The target is a bacterial RCK N-terminal domain-containing protein.

Target sequence: MARVLIVGCGCRGRALAAGLREDGHEVRGTSRSATGCAAIEREGIEAAQADPDRLGTLLAHLADVSVVCWLMGSAEGDGVETVHGPRWQSMVERLVDTPVRGAVYEGAGSVAAPLLEEGAATARKAAHTFRIPVEVVETDPADHPAWLAATRAAVAAVLSR

Starting binder sequence: MSKEFAEDLRFRLKYAYEKYGQKRAAKVAEVHIKFLEGLEVPERFEEFKKEIIEKLRKVKKLGRKGASDEALEEALREVDDVIERFKKAA

Predicted complex (target, then binder):
């Protein structure tokens, strides 16, 4: 049993949360908005209002977390470059200060491929630089069953390390 | 509590101390104390869990008050010694 933080807990994140709860885990989901948090809570998932572009809002929720899922592969808006670039890089480094055992990075979705490739490269270096394993999920989220299975397996892989 | 968890803890304490100094090492100790206090372990590892927490509390106290680097480094070696004994027993 572990607690998993899902950053970017939208529709697919809530589906992942349900699957992880079937796997016996506890889940905390984040949204930038009160409306998003209400949707998370409506499905029985613990919600936290936090913004991946404001890292301090996320760090407040990590003290009891074993795995972070960075589900931003289909994020929209002006901040998407920083969320896959410097914010994600800073997040990985900050995990050193936490009991988090590792992370899952969503490396597929509607975000431009170069940004996802940059974020995946950051993920792959984390094990060498910080001893923080990061599983990269490259399964197309349009194939929802395959994406869900791959992402649940990635969480399990982090936990089995 | 696994051998990999113990190795990760050792690395993170040393990385935080060497890169950022005593206060950051104290922060790493603090968050791991809280995590370990909520962690259920097999009975055979309960004494190791208690020892690791005790040594982390020393790192936390010394790092927060800004003790000498020599004192903090000794506290870090005490954590390392418990981790090595745990790894042999696990």
């Amino acid at each position: 049993m572990a607690r998993v933080l899902i950053v970017g807990c939208g529709c697919r994140g809530r589906a992942l949360a349900a699957g992880l709860r079937e796997d016996g885990h506890e889940v905390r989901g984040t949204s930038r908005s009160a409306t998003g948090c209400a949707a998370i809570e409506r499905e029985g998932i613990e919600a936290a209002q936090a913004d991946p572009d404001r890292l301090g809002t996320l760090l407040a929720h990590l003290a009891d977390v074993s795995v972070v899922c960075w589900l931003m592969g289909s994020a929209e808006g002006d901040g998407v470059e920083t969320v896959h670039g410097p914010r994600w890089q800073s997040m990985v480094e900050r995990l050193v200060d936490t009991p988090v055992r590792g992370a899952v990075y969503e490396g597929a979705g509607s975000v431009a491929a170069p940004l996802l490739e940059e974020g995946a490269a950051t993920a792959r270096k984390a094990a060498h630089t910080f001893r923080i394993p990061v599983e990269v999920v490259e399964t197309d989220p349009a194939d929802h069953p395959a994406w869900l299975a791959a992402t649940r397996a990635a969480v399990a892989a982090v936990l089995s390390r | 509590m696994s051998k990999e968890f113990a190795e990760d803890l050792r690395f993170r304490l040393k990385y935080a101390y060497e890169k950022y100094g005593q206060k950051r090492a104290a922060k790493v100790a603090e968050v791991h104390i809280k995590f370990l206090e909520g962690l259920e372990v097999p009975e055979r590892f309960e004494e190791f869990k208690k020892e690791i927490i005790e040594k982390l509390r020393k790192v936390k106290k010394l790092g927060r008050k800004g003790a000498s680097d020599e004192a903090l480094e000794e506290a870090l070696r005490e954590v390392d010694d418990v981790i090595e004994r745990f790894k042999k027993a696990a």

All structures and effects on binding described here are computed predictions, not laboratory measurements.

## Mutant 1: F11I

F11I is likely a major setback. In the starting design, F11 on the binder's first helix rests against the target's F130 and R131. With isoleucine there, the binder has no reliable predicted placement. Both side chains are hydrophobic, so the ring's size or flat shape may be what matters.

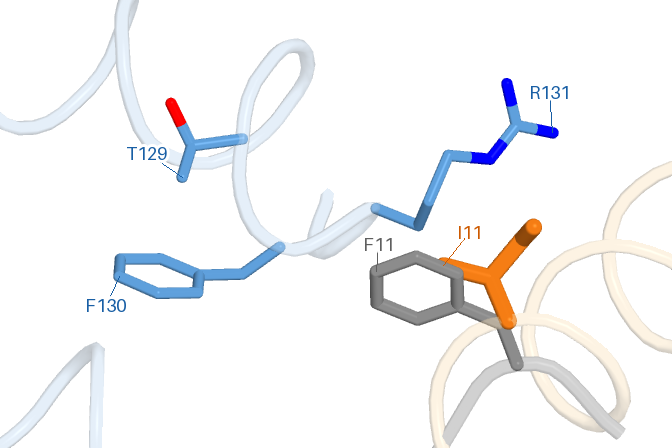
F11I near target T129, F130 and R131, with the old side chain in gray, the new one in orange and target residues in blue. In every panel, a dashed line is a polar contact in that particular model; the text follows the consensus of the predictions, so the two can differ.

## Mutant 2: R12M

The predicted effect of R12M on binding is strongly detrimental. R12, on the binder's first helix, lies against target V96 and hydrogen bonds to the backbone of T98 and V100. Methionine is also long but cannot donate those bonds, which may explain why no clear binding arrangement emerges.

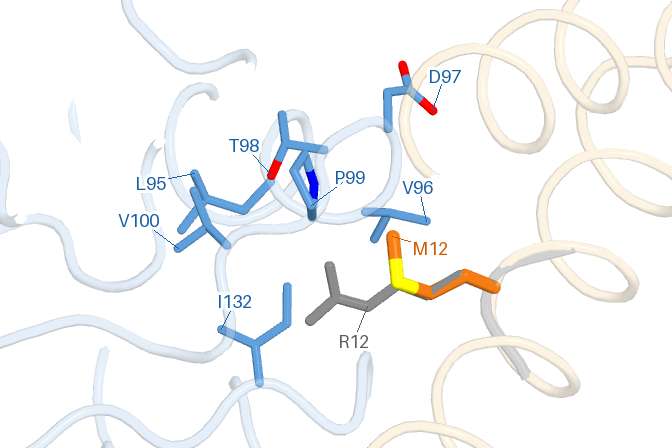
R12M, laid onto the earlier design's pose, with target L95, V96, D97, T98, P99, V100 and I132.

## Mutant 3: Y15G

Y15G: probably a far worse binder. The binder's Y15 reaches from the first helix to target V96 and F130, and without it the docking becomes uncertain. Glycine removes the ring covering that hydrophobic patch and also tends to destabilize helices. Either could contribute.

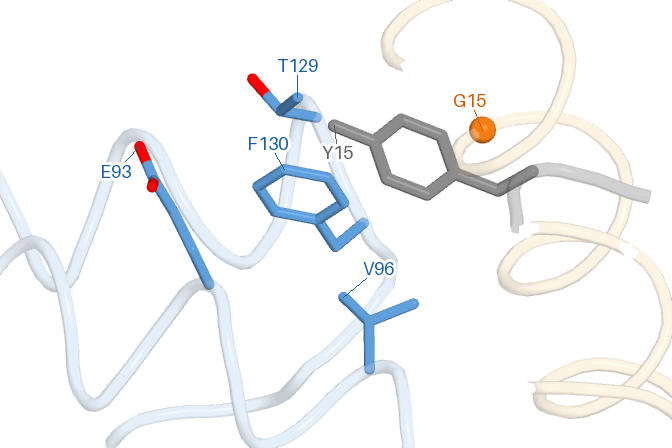
Y15G beside target E93, V96, T129 and F130.

## Mutant 4: R12E + Y15E

R12E + Y15E is predicted to weaken binding greatly, and no convincing complex forms. Glutamate cannot donate R12's hydrogen bonds to the target backbone, and it is a poor substitute for Y15 against target V96 and F130. The two changes come together, so their shares of the loss are unknown.

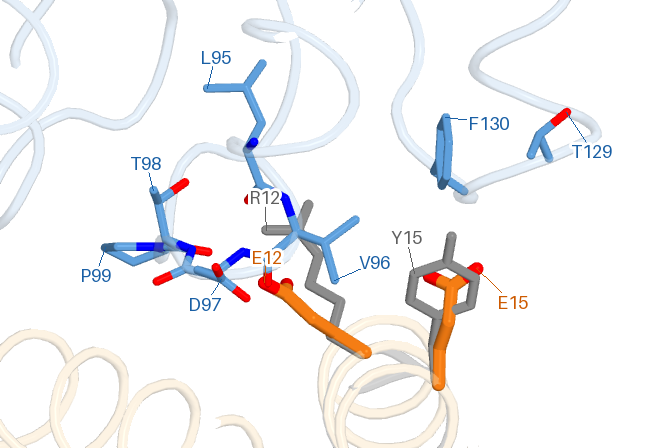
R12E + Y15E, laid onto the earlier design's pose, with target L95 through P99, T129 and F130.

## Mutant 5: E4Q + Y20K

Given E4Q + Y20K, the binder will likely bind much better. Both positions are on its first helix. Q4 keeps contact with target R161 but gives up E4's salt bridges to R131 and R161, while K20 replaces a hydrogen bond to target E93 with a salt bridge to D97. Elsewhere, binder F11 gains contact with target V96 and binder F35 with D64, while binder D8 loses its bridge to R131.

The new charge pair or the extra packing could explain the gain, but neither change is tested alone. Both carry forward in the best design so far.

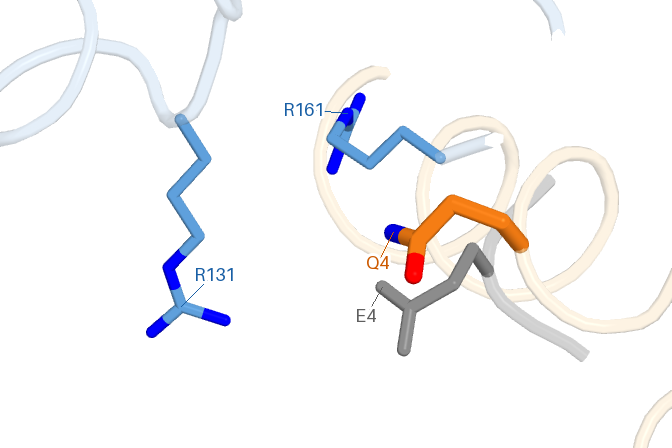
E4Q with target R131 and R161.

## Mutant 6: Q4I

Q4I is likely a step back from the best design so far. Isoleucine still touches target R161, as glutamine does, but binder V31 loses contact with target P99. A polar side chain may be the better neighbor for that arginine. Q4 stays.

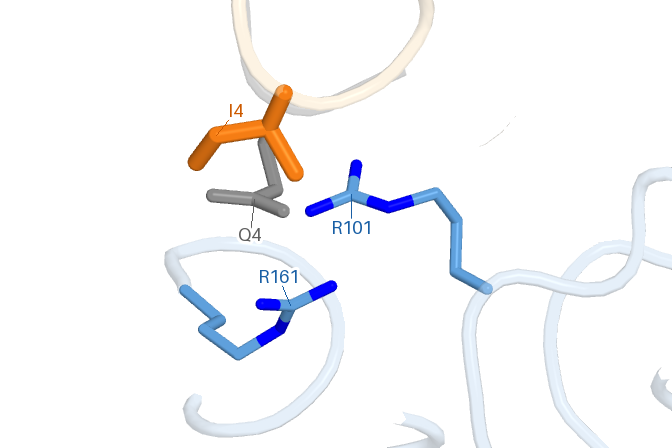
Q4I with target R101 and R161.

## Mutant 7: H32I

The modelled effect of H32I is severely unfavorable. H32, on the binder's second helix, sits against target P99, and the mutant cannot be placed with confidence. Flat rings often stack well on proline, something branched isoleucine probably cannot reproduce.

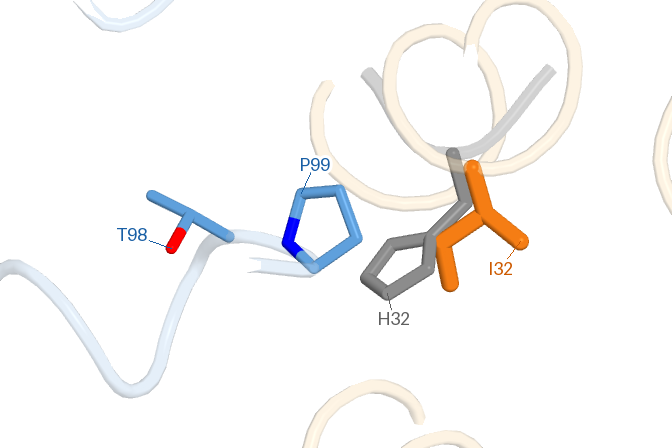
H32I next to target T98 and P99.

## Mutant 8: F11E

F11E: probably a much weaker binder. Of the phenylalanine's target partners, V96, F130 and R131, glutamate keeps only R131. Binder H32 also loses target P99, and binder F35 loses D64. New hydrogen bonds from binder Y15 and R24 to target E93 do not compensate. Together with F11I, this suggests that the site prefers a broad aromatic surface.

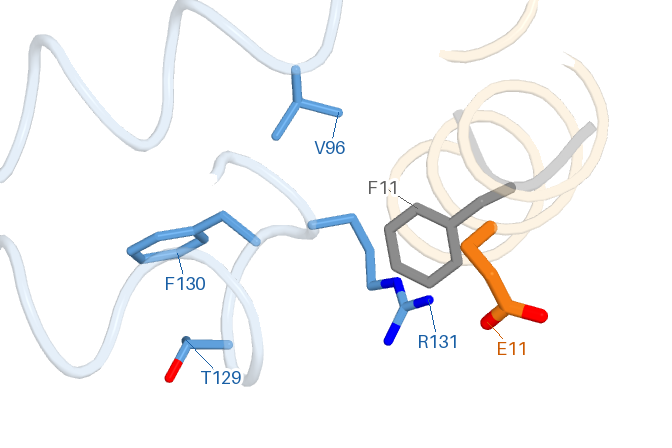
F11E among target V96, T129, F130 and R131.

## Mutant 9: H32F

H32F is expected to weaken binding. The new ring keeps target P99 and adds T98, but binder F11 slips off target V96 and binder R24 no longer nestles against D97. The loss is milder than with isoleucine, so a ring may help here, with histidine's smaller size or polarity fitting better.

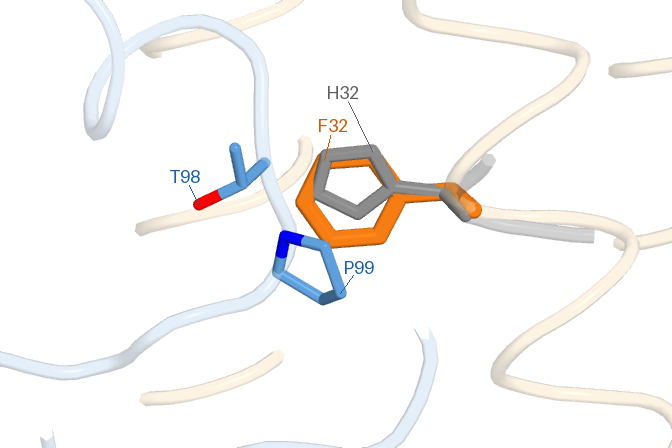
H32F next to target T98 and P99.

## Mutant 10: D8N + F35Y

With D8N + F35Y, the binder will likely bind far worse, and its position on the target is unresolved. Asparagine removes the first-helix charge that pairs with target R161. Tyrosine adds a hydroxyl to the second-helix ring that meets target D64 and P99. Lost attraction, crowding or both could be responsible.

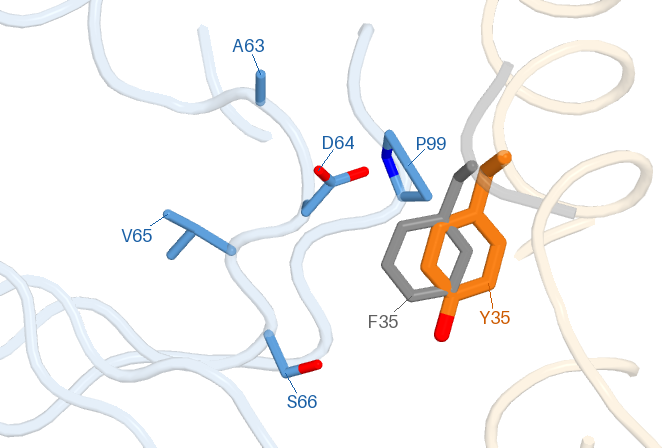
F35Y with target A63, D64, V65, S66 and P99.

## Mutant 11: D8W + H32W

D8W + H32W is likely a large setback. W8 trades the salt bridge to target R161 for contact with R101 and P133 and a hydrogen bond to the backbone of R131, while W32 stays on target P99. Meanwhile, binder F11 and R24 lose their packing against target V96 and D97, respectively. The bulky rings may make their own contacts at the expense of the overall fit.

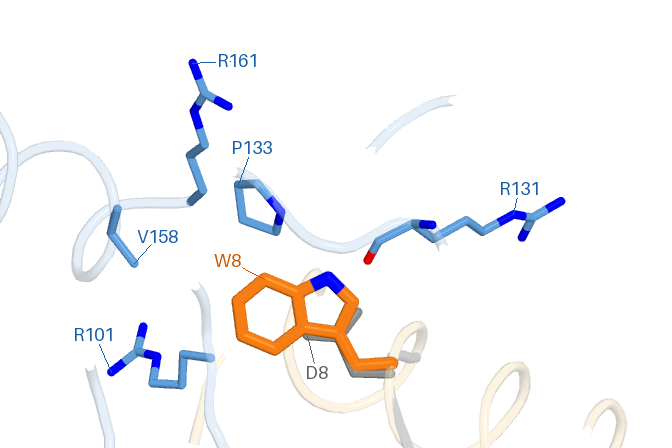
D8W with target R101, R131, P133, V158 and R161.

## Mutant 12: F5Y

The computed effect of F5Y is sharply negative. F5, on the binder's first helix, only grazes target P99, and tyrosine makes no lasting target contact. Binder V31 gains target T98, but binder F11, R24 and F35 lose packing against V96, D97 and D64, respectively. The local contacts do not explain so large a loss.

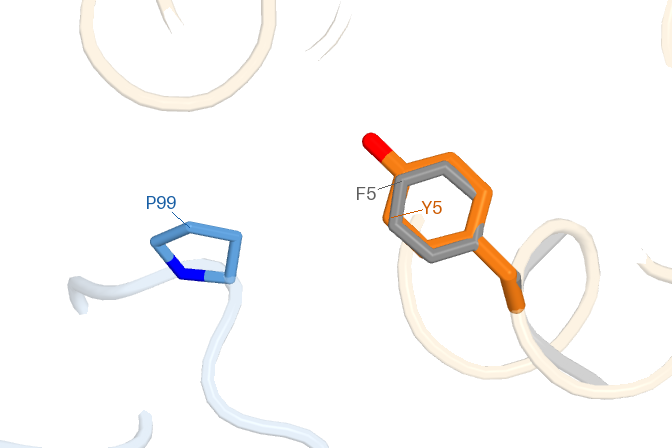
F5Y and target P99.

## Mutant 13: F11I + R24Y

F11I + R24Y: probably a far poorer binder, with no dependable docking. Replacing R24 on the binder's second helix removes a positive charge near target R94, but also the salt bridge to D97. F11I is already damaging alone in the starting design, so this says little about R24Y itself.

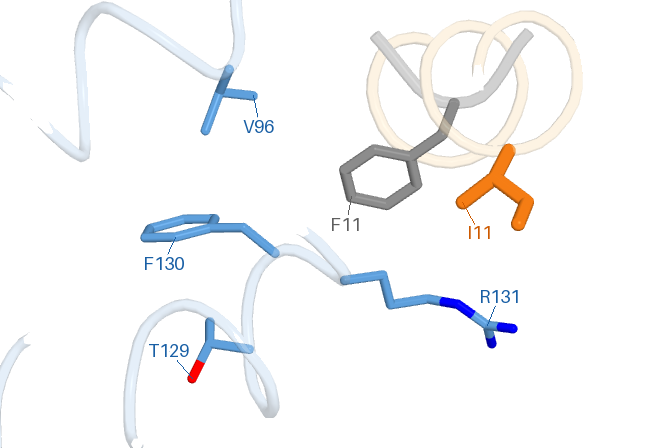
F11I with target V96, T129, F130 and R131.

## Mutant 14: V31L

V31L is predicted to strengthen binding. On the binder's second helix, valine touches target P99, whereas leucine reaches D97 and T98. Its longer reach, or its greater tendency to form helices, may outweigh the contact lost between binder F11 and target V96. V31L joins E4Q + Y20K in the best design so far.

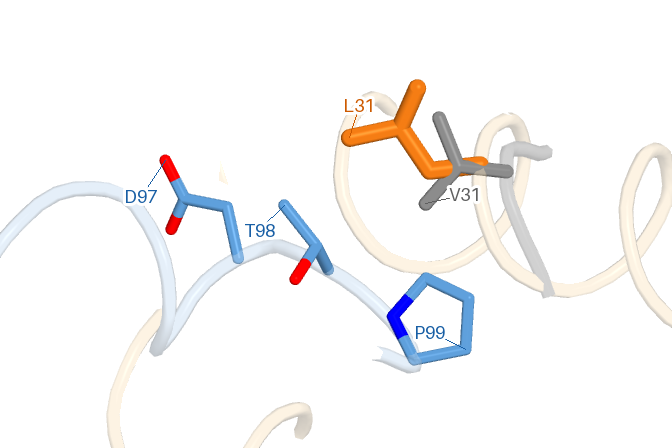
V31L beside target D97, T98 and P99.

## Mutant 15: R24P + F35D

If the binder receives R24P + F35D, it will likely bind much worse. No well-defined complex is predicted. Proline removes the salt bridge to target D97 and may distort the second helix. Aspartate replaces the ring lying against target D64 and P99 with a charge that D64 could repel. Either change might be enough.

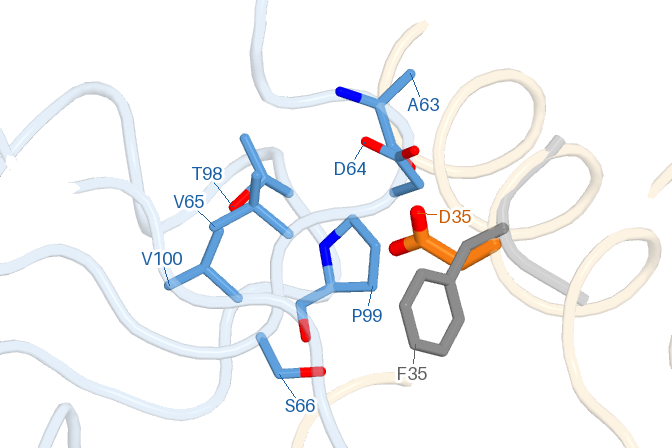
F35D, laid onto the earlier design's pose, with target A63 through S66 and T98 through V100.

## Mutant 16: S2D

S2D is likely an improvement. In the loop at the binder's N terminus, serine only brushes target R101. Aspartate forms a salt bridge with it, and binder Q4 gains contact with the same arginine. The charge pair plausibly anchors this end of the binder, and the change is kept.

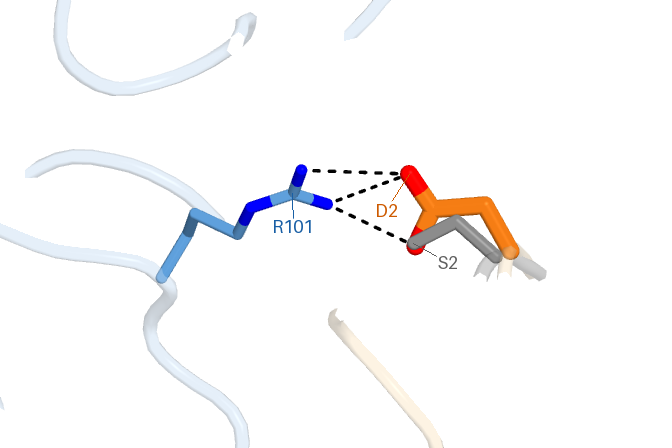
S2D with target R101.

## What this target wants

The best design overall carries S2D + E4Q + Y20K + V31L and is predicted to bind far better than the starting design.

Final binder sequence: MDKQFAEDLRFRLKYAYEKKGQKRAAKVAELHIKFLEGLEVPERFEEFKKEIIEKLRKVKKLGRKGASDEALEEALREVDDVIERFKKAA

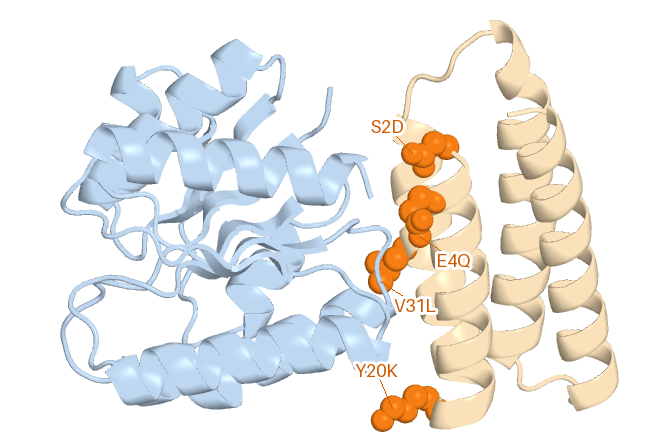
The final complex, with the target in pale blue, the binder in pale orange and side chains that differ from the start as orange spheres.

The predictions favor a binder that holds the target's V96 to V100 stretch and the neighboring F130 and R131. On the binder's first helix, that means phenylalanine at 11 and tyrosine at 15 around target F130, plus arginine at 12 to hydrogen bond with the target backbone. On the second helix, it means histidine at 32 and phenylalanine at 35 against target P99, with V28 against D97 and leucine at 31 reaching D97 and T98.

Around this core, the predictions favor selected polar residues: aspartate at binder position 2 for target R101, and glutamine rather than isoleucine at 4. Binder R24 retains its salt bridge to target D97. K20 is favored in combination with Q4, though its own salt bridge is not among the final contacts.

The changes to avoid, by these predictions, are removing the rings at binder positions 11, 15 and 32, losing the hydrogen bond donors at 12, enlarging the ring at 32, and putting tyrosine at 5. Replacements of D8, R24 and F35 also fare badly, but they appear only in pairs of changes, so the case for keeping each is less certain.